# Substitutions in a helical minibinder against a DUF5615 domain

A surface that mixes aliphatic side chains with charged and polar groups poses a chemical problem: a binder must cover the nonpolar carbon without stranding the polar atoms it shields from water. Such a surface, formed from helices, strands and loops, was presented by the target here, a DUF5615 domain-containing protein from Alphaproteobacteria.

Target sequence: MRFLADENVSRLVIERLRDESHDVLSVAETIPGAPDDDILNAADADGRILITEDRDFGEMAVRQRLALRGVILLELDRLANAAEANAVAEVVATHSERLAGNLTRTGGGGRGNLRAR

Starting minibinder sequence: SEELRKLLREGLKTGNFKEFAKEVLKESKALFPSPNLSKKEVRALRVIVRLLSQQTIRELKKQGVKISKEQRKKILETADEVYYEEYPDVLNQ

Predicted complex (target, then binder):
């Protein structure tokens, strides 16, 4: 699958998805400080699923139908980065067909939450 | 693409990444439905140009090509230069 990780997504998340043969590009590695709408429009044009820790950005993108391939929202406050990486990998592995057009949350206990519509 | 990897290898040998950057811009523009990009599409294009450049760097590194931090910086700077040559009005914010 193809992803765009925003500036604040940890390297462990990016590397875990790359280890599972996903195509992951990072704003932090490439164009730090880019405006949120530029990132979103680039993700849509390049056919990538957005990964973000910013709840307001993720919700706005889906509500305005700007992230057509979907958004994964990282909600692992106070958890180790390894738990965050495992939660993202689990959500991608188990719910890949329902990512498009949805906000999919990772949270709780090292497992992701899926919110269908 | 294979053409992007070819041009990046050539740029690594010469120290000149302009032909690579031009091809990156061309392929990035082709992602949009019309060749006449809106202002929003032009702004998103800069992000795409840098992402595609980094993707090509990563692909060559996987093939065993050594790319220094200084070379990566030059590659991305050249991509910006070519983008701003095509869209100079973005500089007049």

Every structure described, and every gain, loss or lack of change, was computed rather than measured. Each candidate carried substitutions in the binder and was compared with the template, the best design up to that point.

## Arg50 to Phe and Gln55 to His

The first candidate placed aromatic rings at two positions in the binder's third helix. The starting design had no reliable docking geometry, so neither original residue had a known partner. The modelled interaction got weaker, and the candidate was likewise poorly placed, leaving no contacts to explain why.

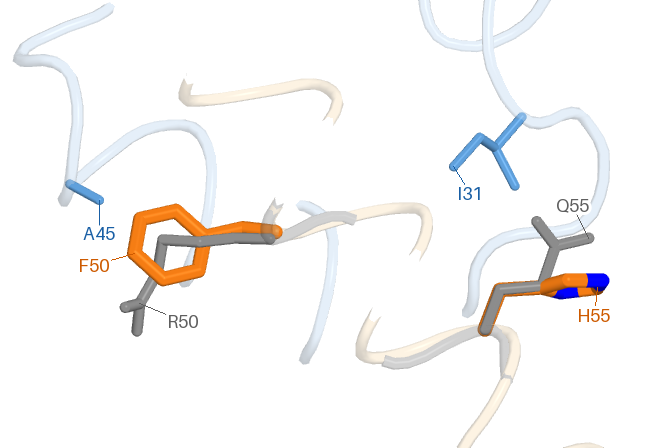
Arg50 to Phe and Gln55 to His near target Ile31 and Ala45, with the old binder laid onto the new pose, old side chains gray, new ones orange and target residues blue. Here and below, any dashes link polar atoms that lie close in one sampled model; only those that persist from model to model count as bonds in the text.

## Arg58 to Lys

Farther along that helix, this substitution kept the positive charge but exchanged a guanidinium group for an amine. Predicted binding weakened. With the placement still uncertain, no particular contact could be blamed.

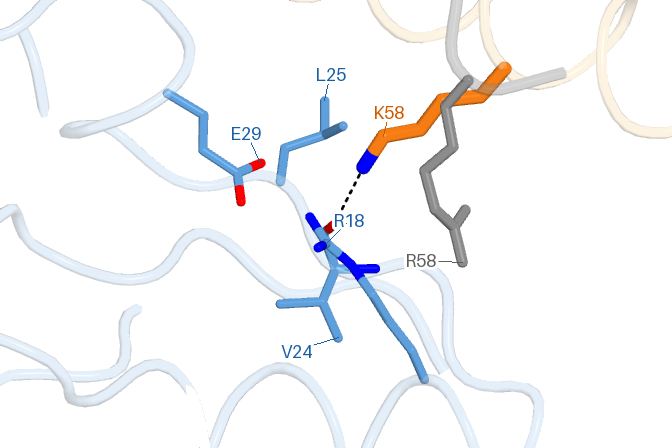
Arg58 to Lys, with target Arg18, Val24, Leu25 and Glu29.

## Gln55 to Glu

Here a neutral amide became a carboxylate of nearly the same shape. The result was a weaker modelled interaction, again without a dependable structure to interpret.

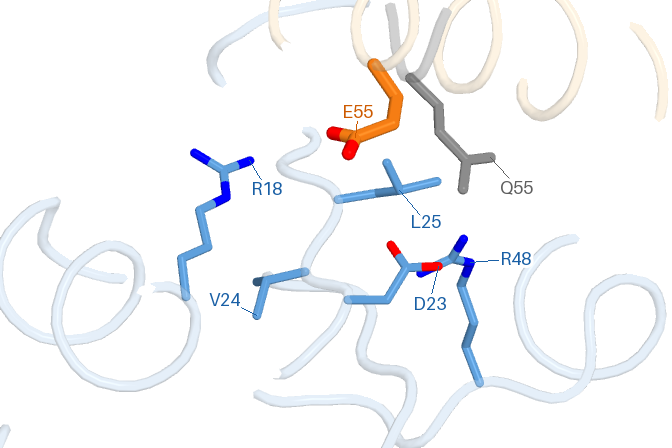
Gln55 to Glu, with target Arg18, Asp23, Leu25 and Arg48.

## Leu31 to Met

In the second helix, a branched hydrophobic side chain gave way to a longer, more flexible one. The computed interaction got weaker, and the binder's position remained unresolved.

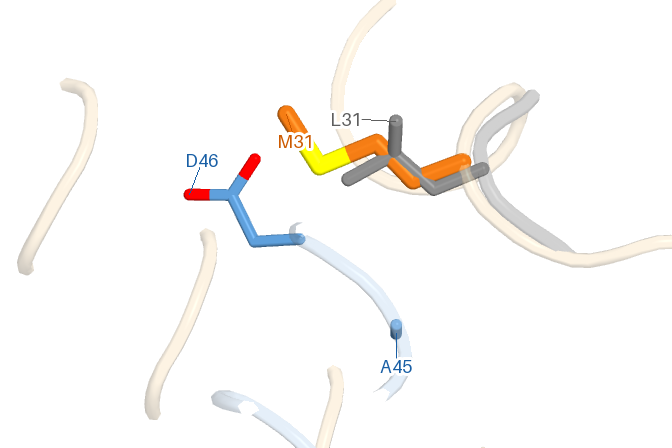
Leu31 to Met, with target Ala45 and Asp46.

## Arg46 to Glu

This candidate reversed a charge in the third helix. It too weakened the modelled interaction and yielded no trustworthy contacts, so the starting design remained the template.

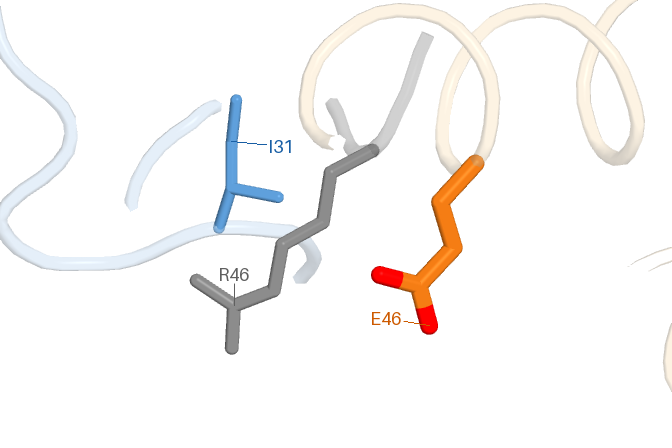
Arg46 to Glu, with target Ile31.

## Ala79 to Leu

Ala79, in the fourth helix, was replaced by a larger hydrophobic residue. The modelled interaction got stronger, and the candidate became the template. The binder now took up a defined position, although Leu79 made no consistent contact with the target. Better packing among the binder's own helices was a possible explanation.

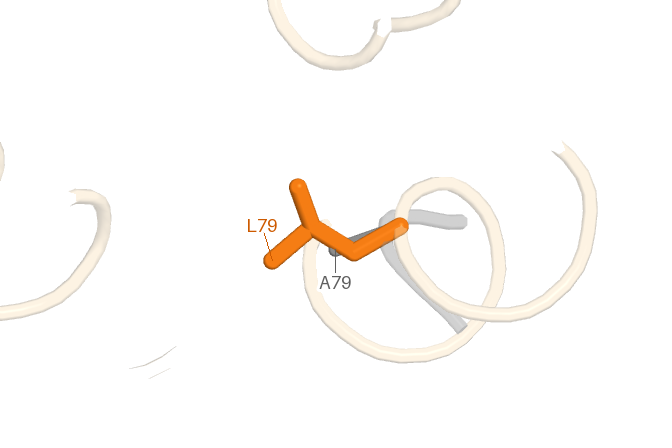
Ala79 to Leu, with no target residue close enough to be drawn.

## Arg50 to His

In the new template, Arg50 lay against target Thr30 and Ile31 and hydrogen-bonded to the Thr30 backbone. With histidine in its place, the modelled interaction became much stronger, and the substitution was carried forward.

His50 preserved those contacts and added a hydrogen bond to the Thr30 side chain, while binder Gln54 lost its bond to target Glu29. The compact imidazole probably suited this spot because it could both cover nonpolar atoms and pair with a hydroxyl. The phenylalanine tried earlier offered a ring without that polar capacity, though it had not been tested alone.

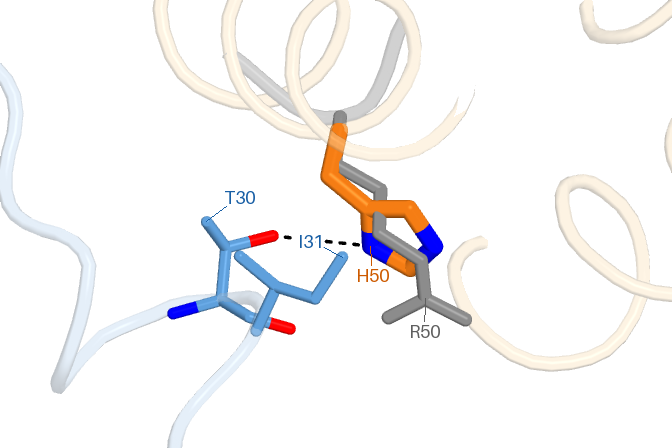
Arg50 to His, with target Thr30 and Ile31.

## Arg58 to Asn and Arg72 to Gln

Arg58 rested against target Arg18 despite their like charges, and Arg72, in the fourth helix, grazed target Glu29. Replacing both with neutral amides weakened predicted binding. Asn58 only brushed target Arg18, Val24, Leu25 and Glu29, and Gln72 had no lasting partner. Lost packing may have outweighed any relief of repulsion, but the two effects could not be assigned to either substitution alone.

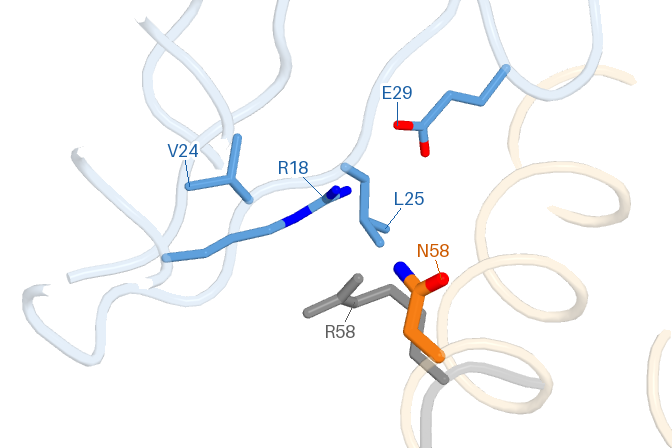
Arg58 to Asn, with target Arg18, Val24, Leu25 and Glu29.

## Ala44 to Trp and Arg46 to Leu

In the third helix, Ala44 sat against target Asn41 and Arg46 against target Ile31. The candidate with tryptophan and leucine at these positions had a far weaker modelled interaction and no reliable placement. An indole may have been too large for the space a methyl group had filled, although the loss of arginine could also have contributed.

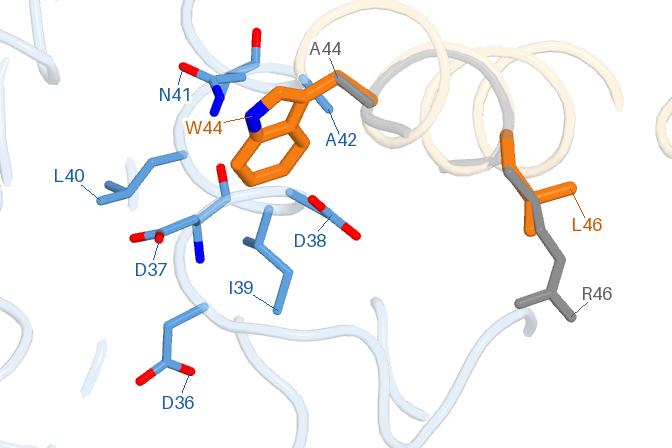
Ala44 to Trp and Arg46 to Leu, laid onto the earlier design's pose, with target Asp38, Asn41 and Ala42.

## Leu76 to Ile

Leu76, in the fourth helix, made only glancing contact with target Thr30. Its isomer left the modelled interaction essentially unchanged. Ile76 fitted more closely against Thr30, but the contact apparently added little, and the template kept leucine.

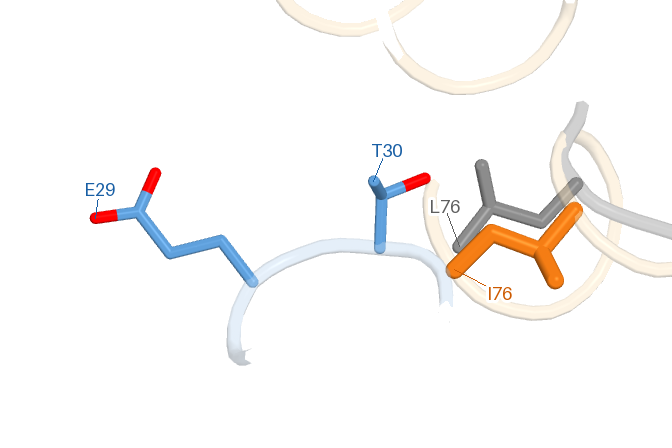
Leu76 to Ile, with target Glu29 and Thr30.

## Ala44 to Thr and Gln54 to Lys

This candidate altered Ala44, beside target Asn41, together with Gln54, which contacted target Leu25 and Thr30 and hydrogen-bonded to the Ser26 backbone. Predicted binding weakened sharply, and the docking became uncertain. Threonine is branched and less favorable in a helix than alanine, while lysine cannot accept a hydrogen bond as an amide can. Either difference might have mattered.

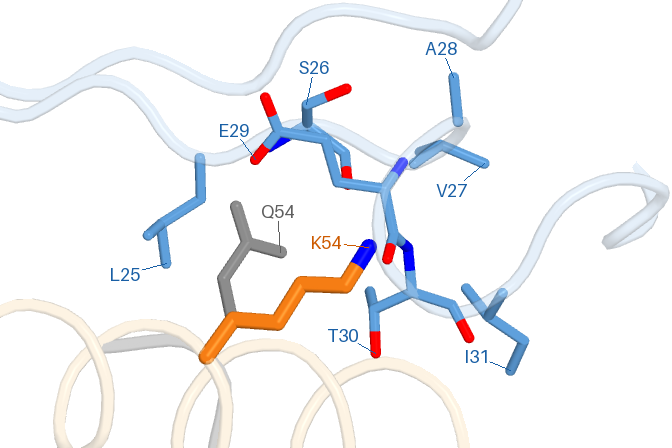
Gln54 to Lys, laid onto the earlier design's pose, with target Leu25, Ser26 and Thr30.

## Arg46 to Met and Gln55 to Lys

Arg46 covered target Ile31, while Gln55 lay on target Leu25 and hydrogen-bonded to Arg48. After the double substitution, the modelled interaction was much weaker and no defined complex remained. Lysine could not accept that hydrogen bond, but methionine also removed a charge at position 46, so the cause stayed ambiguous.

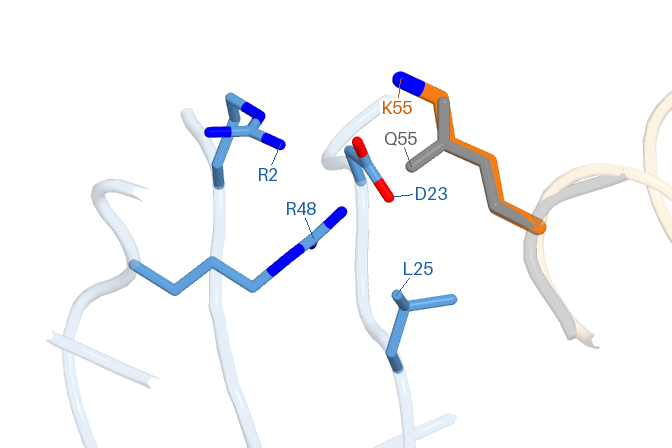
Gln55 to Lys, laid onto the earlier design's pose, with target Arg2, Leu25 and Arg48.

## Arg43 to Tyr

Arg43, in the third helix, lay against target Asp38 and formed a salt bridge with it. Tyrosine made the computed interaction far weaker, leaving the binder without a dependable position. Because the substitution came alone, the loss belonged to this position. A neutral phenol probably could not replace the charge pairing that had helped hold the helix in place.

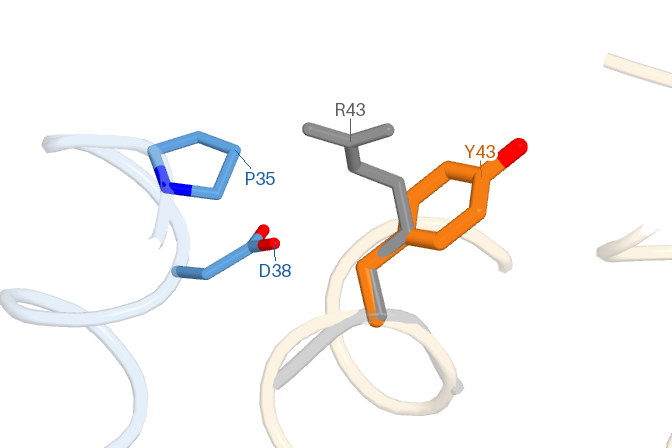
Arg43 to Tyr, with target Pro35 and Asp38.

## Ile48 to Ser and Val90 to Met

Ile48, in the third helix, pressed against target Ala42, whereas Val90, in the fifth, had no regular target partner. The modelled interaction got stronger, and both substitutions entered the template.

Ser48 only skimmed Ala42 and Met90 remained out of steady contact, but binder Leu31 now met target Ala45. A smaller residue at position 48 may have let the second helix settle closer, although an indirect effect of Met90 could not be excluded.

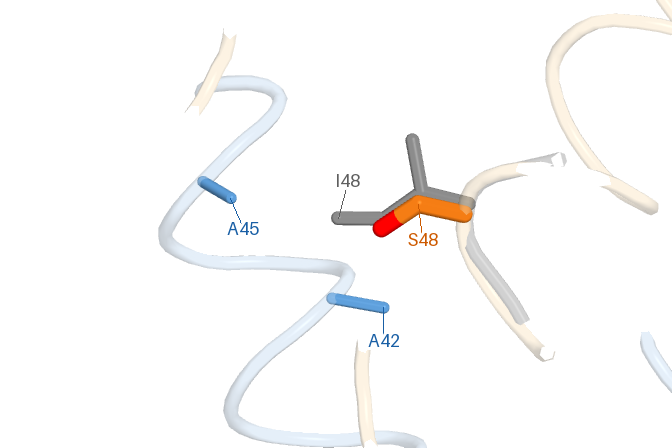
Ile48 to Ser, with target Ala42 and Ala45.

## Gln55 to Arg

Gln55 still contacted target Leu25 and hydrogen-bonded to Arg48. Arginine made no appreciable difference to predicted binding and was not retained. It stayed on Leu25 but lost the hydrogen bond and brought positive charge near target Arg2 and Arg48. A new bond from binder Gln54 to target Arg18 may have compensated. Positive charge here was therefore insufficient by itself to explain the earlier result with Lys55.

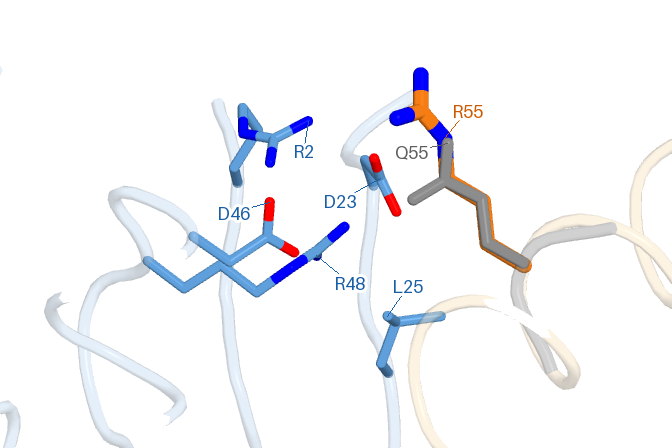
Gln55 to Arg, with target Arg2, Leu25, Asp46 and Arg48.

## Lys39 to Val

Lys39, in the third helix, made no persistent contact with the target. The modelled interaction was about the same with valine, which also found no partner. The position seemed to lie outside the interface, and the template was unchanged.

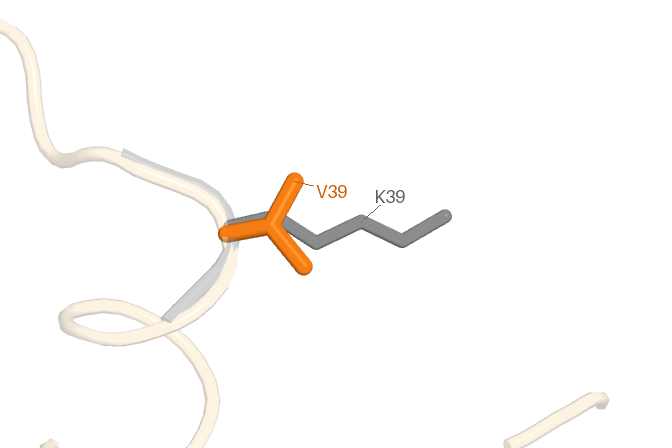
Lys39 to Val, with no target residue close enough to be drawn.

## Gln54 to Phe and Leu76 to Phe

Gln54 lay on target Leu25 and bonded to the Ser26 backbone, while Leu76 grazed target Thr30. With phenylalanine at both positions, the modelled interaction got weaker.

Phe54 contacted target Glu29 and Thr30 instead, Phe76 still only grazed Thr30, and binder Leu51 gained contact with it. Meanwhile, His50 lost its hydrogen bonds to that threonine. The added bulk apparently traded well-aligned polar contacts for less useful packing, an effect that reached beyond the substituted residues.

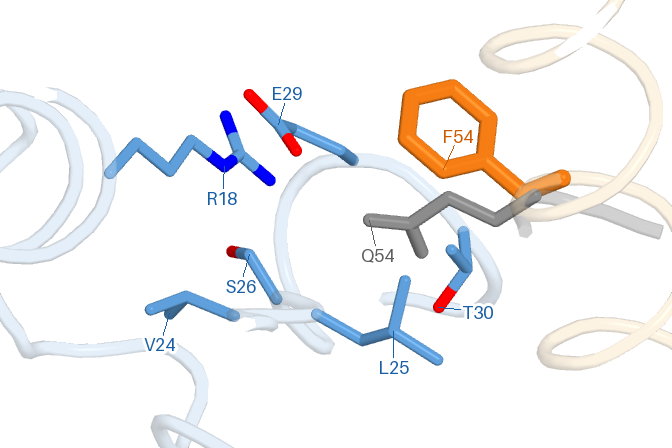
Gln54 to Phe, with target Leu25, Ser26, Glu29 and Thr30.

## His50 to Trp and Arg58 to Asp

His50 lay against target Thr30 and Ile31, hydrogen-bonding to the threonine's backbone and side chain, and Arg58 rested on target Arg18. This candidate weakened predicted binding greatly and could not be placed reliably. Aspartate offered a charge complementary to Arg18, but any benefit was overwhelmed, perhaps because it lacked reach or because tryptophan could not reproduce histidine's geometry.

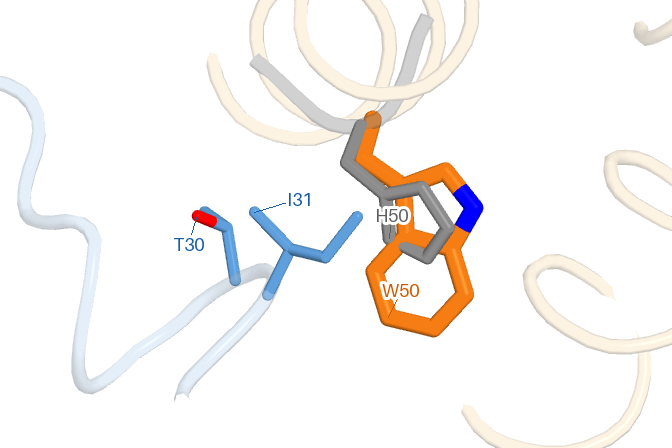
His50 to Trp, with target Thr30 and Ile31.

## Ala79 to Leu, Arg50 to His, Ile48 to Ser and Val90 to Met

The best design combined these substitutions. Its modelled interaction was far stronger than that of the starting design, and its interface was predicted with confidence.

Final sequence: SEELRKLLREGLKTGNFKEFAKEVLKESKALFPSPNLSKKEVRALRVSVHLLSQQTIRELKKQGVKISKEQRKKILETLDEVYYEEYPDMLNQ

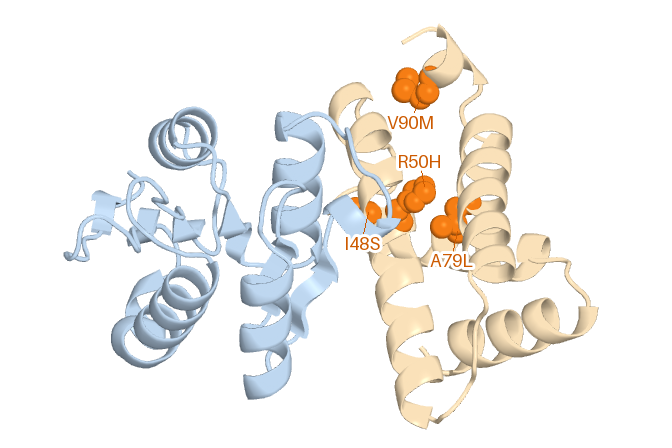
The final complex, with the target pale blue, the binder pale orange and side chains that differ from the start shown as orange spheres.

The predictions favored an interface carried by the binder's third helix. The clearest preferences were histidine at position 50, hydrogen-bonding to target Thr30, and arginine at position 43, paired with target Asp38. Between and beside them, aliphatic residues supplied the packing: binder Val47 on target Ile31, Asp38 and Ala42, and binder Leu51 on target Leu4 and Leu25, though neither was varied. At the edges, binder Leu31 and Phe32 covered target Ala45, and binder Arg72 bonded to the target's Glu29 backbone.

Evidence drawn largely from paired substitutions also favored small residues at binder positions 44 and 48, glutamine at 54, and arginines at 46 and 58. Position 55 accommodated glutamine or arginine, and leucine at 79 helped indirectly. The predictions argued against removing the charge at 43, against bulky aromatics at 44, 50 or 54, and against gaining packing at the expense of the hydrogen bonds to target Thr30.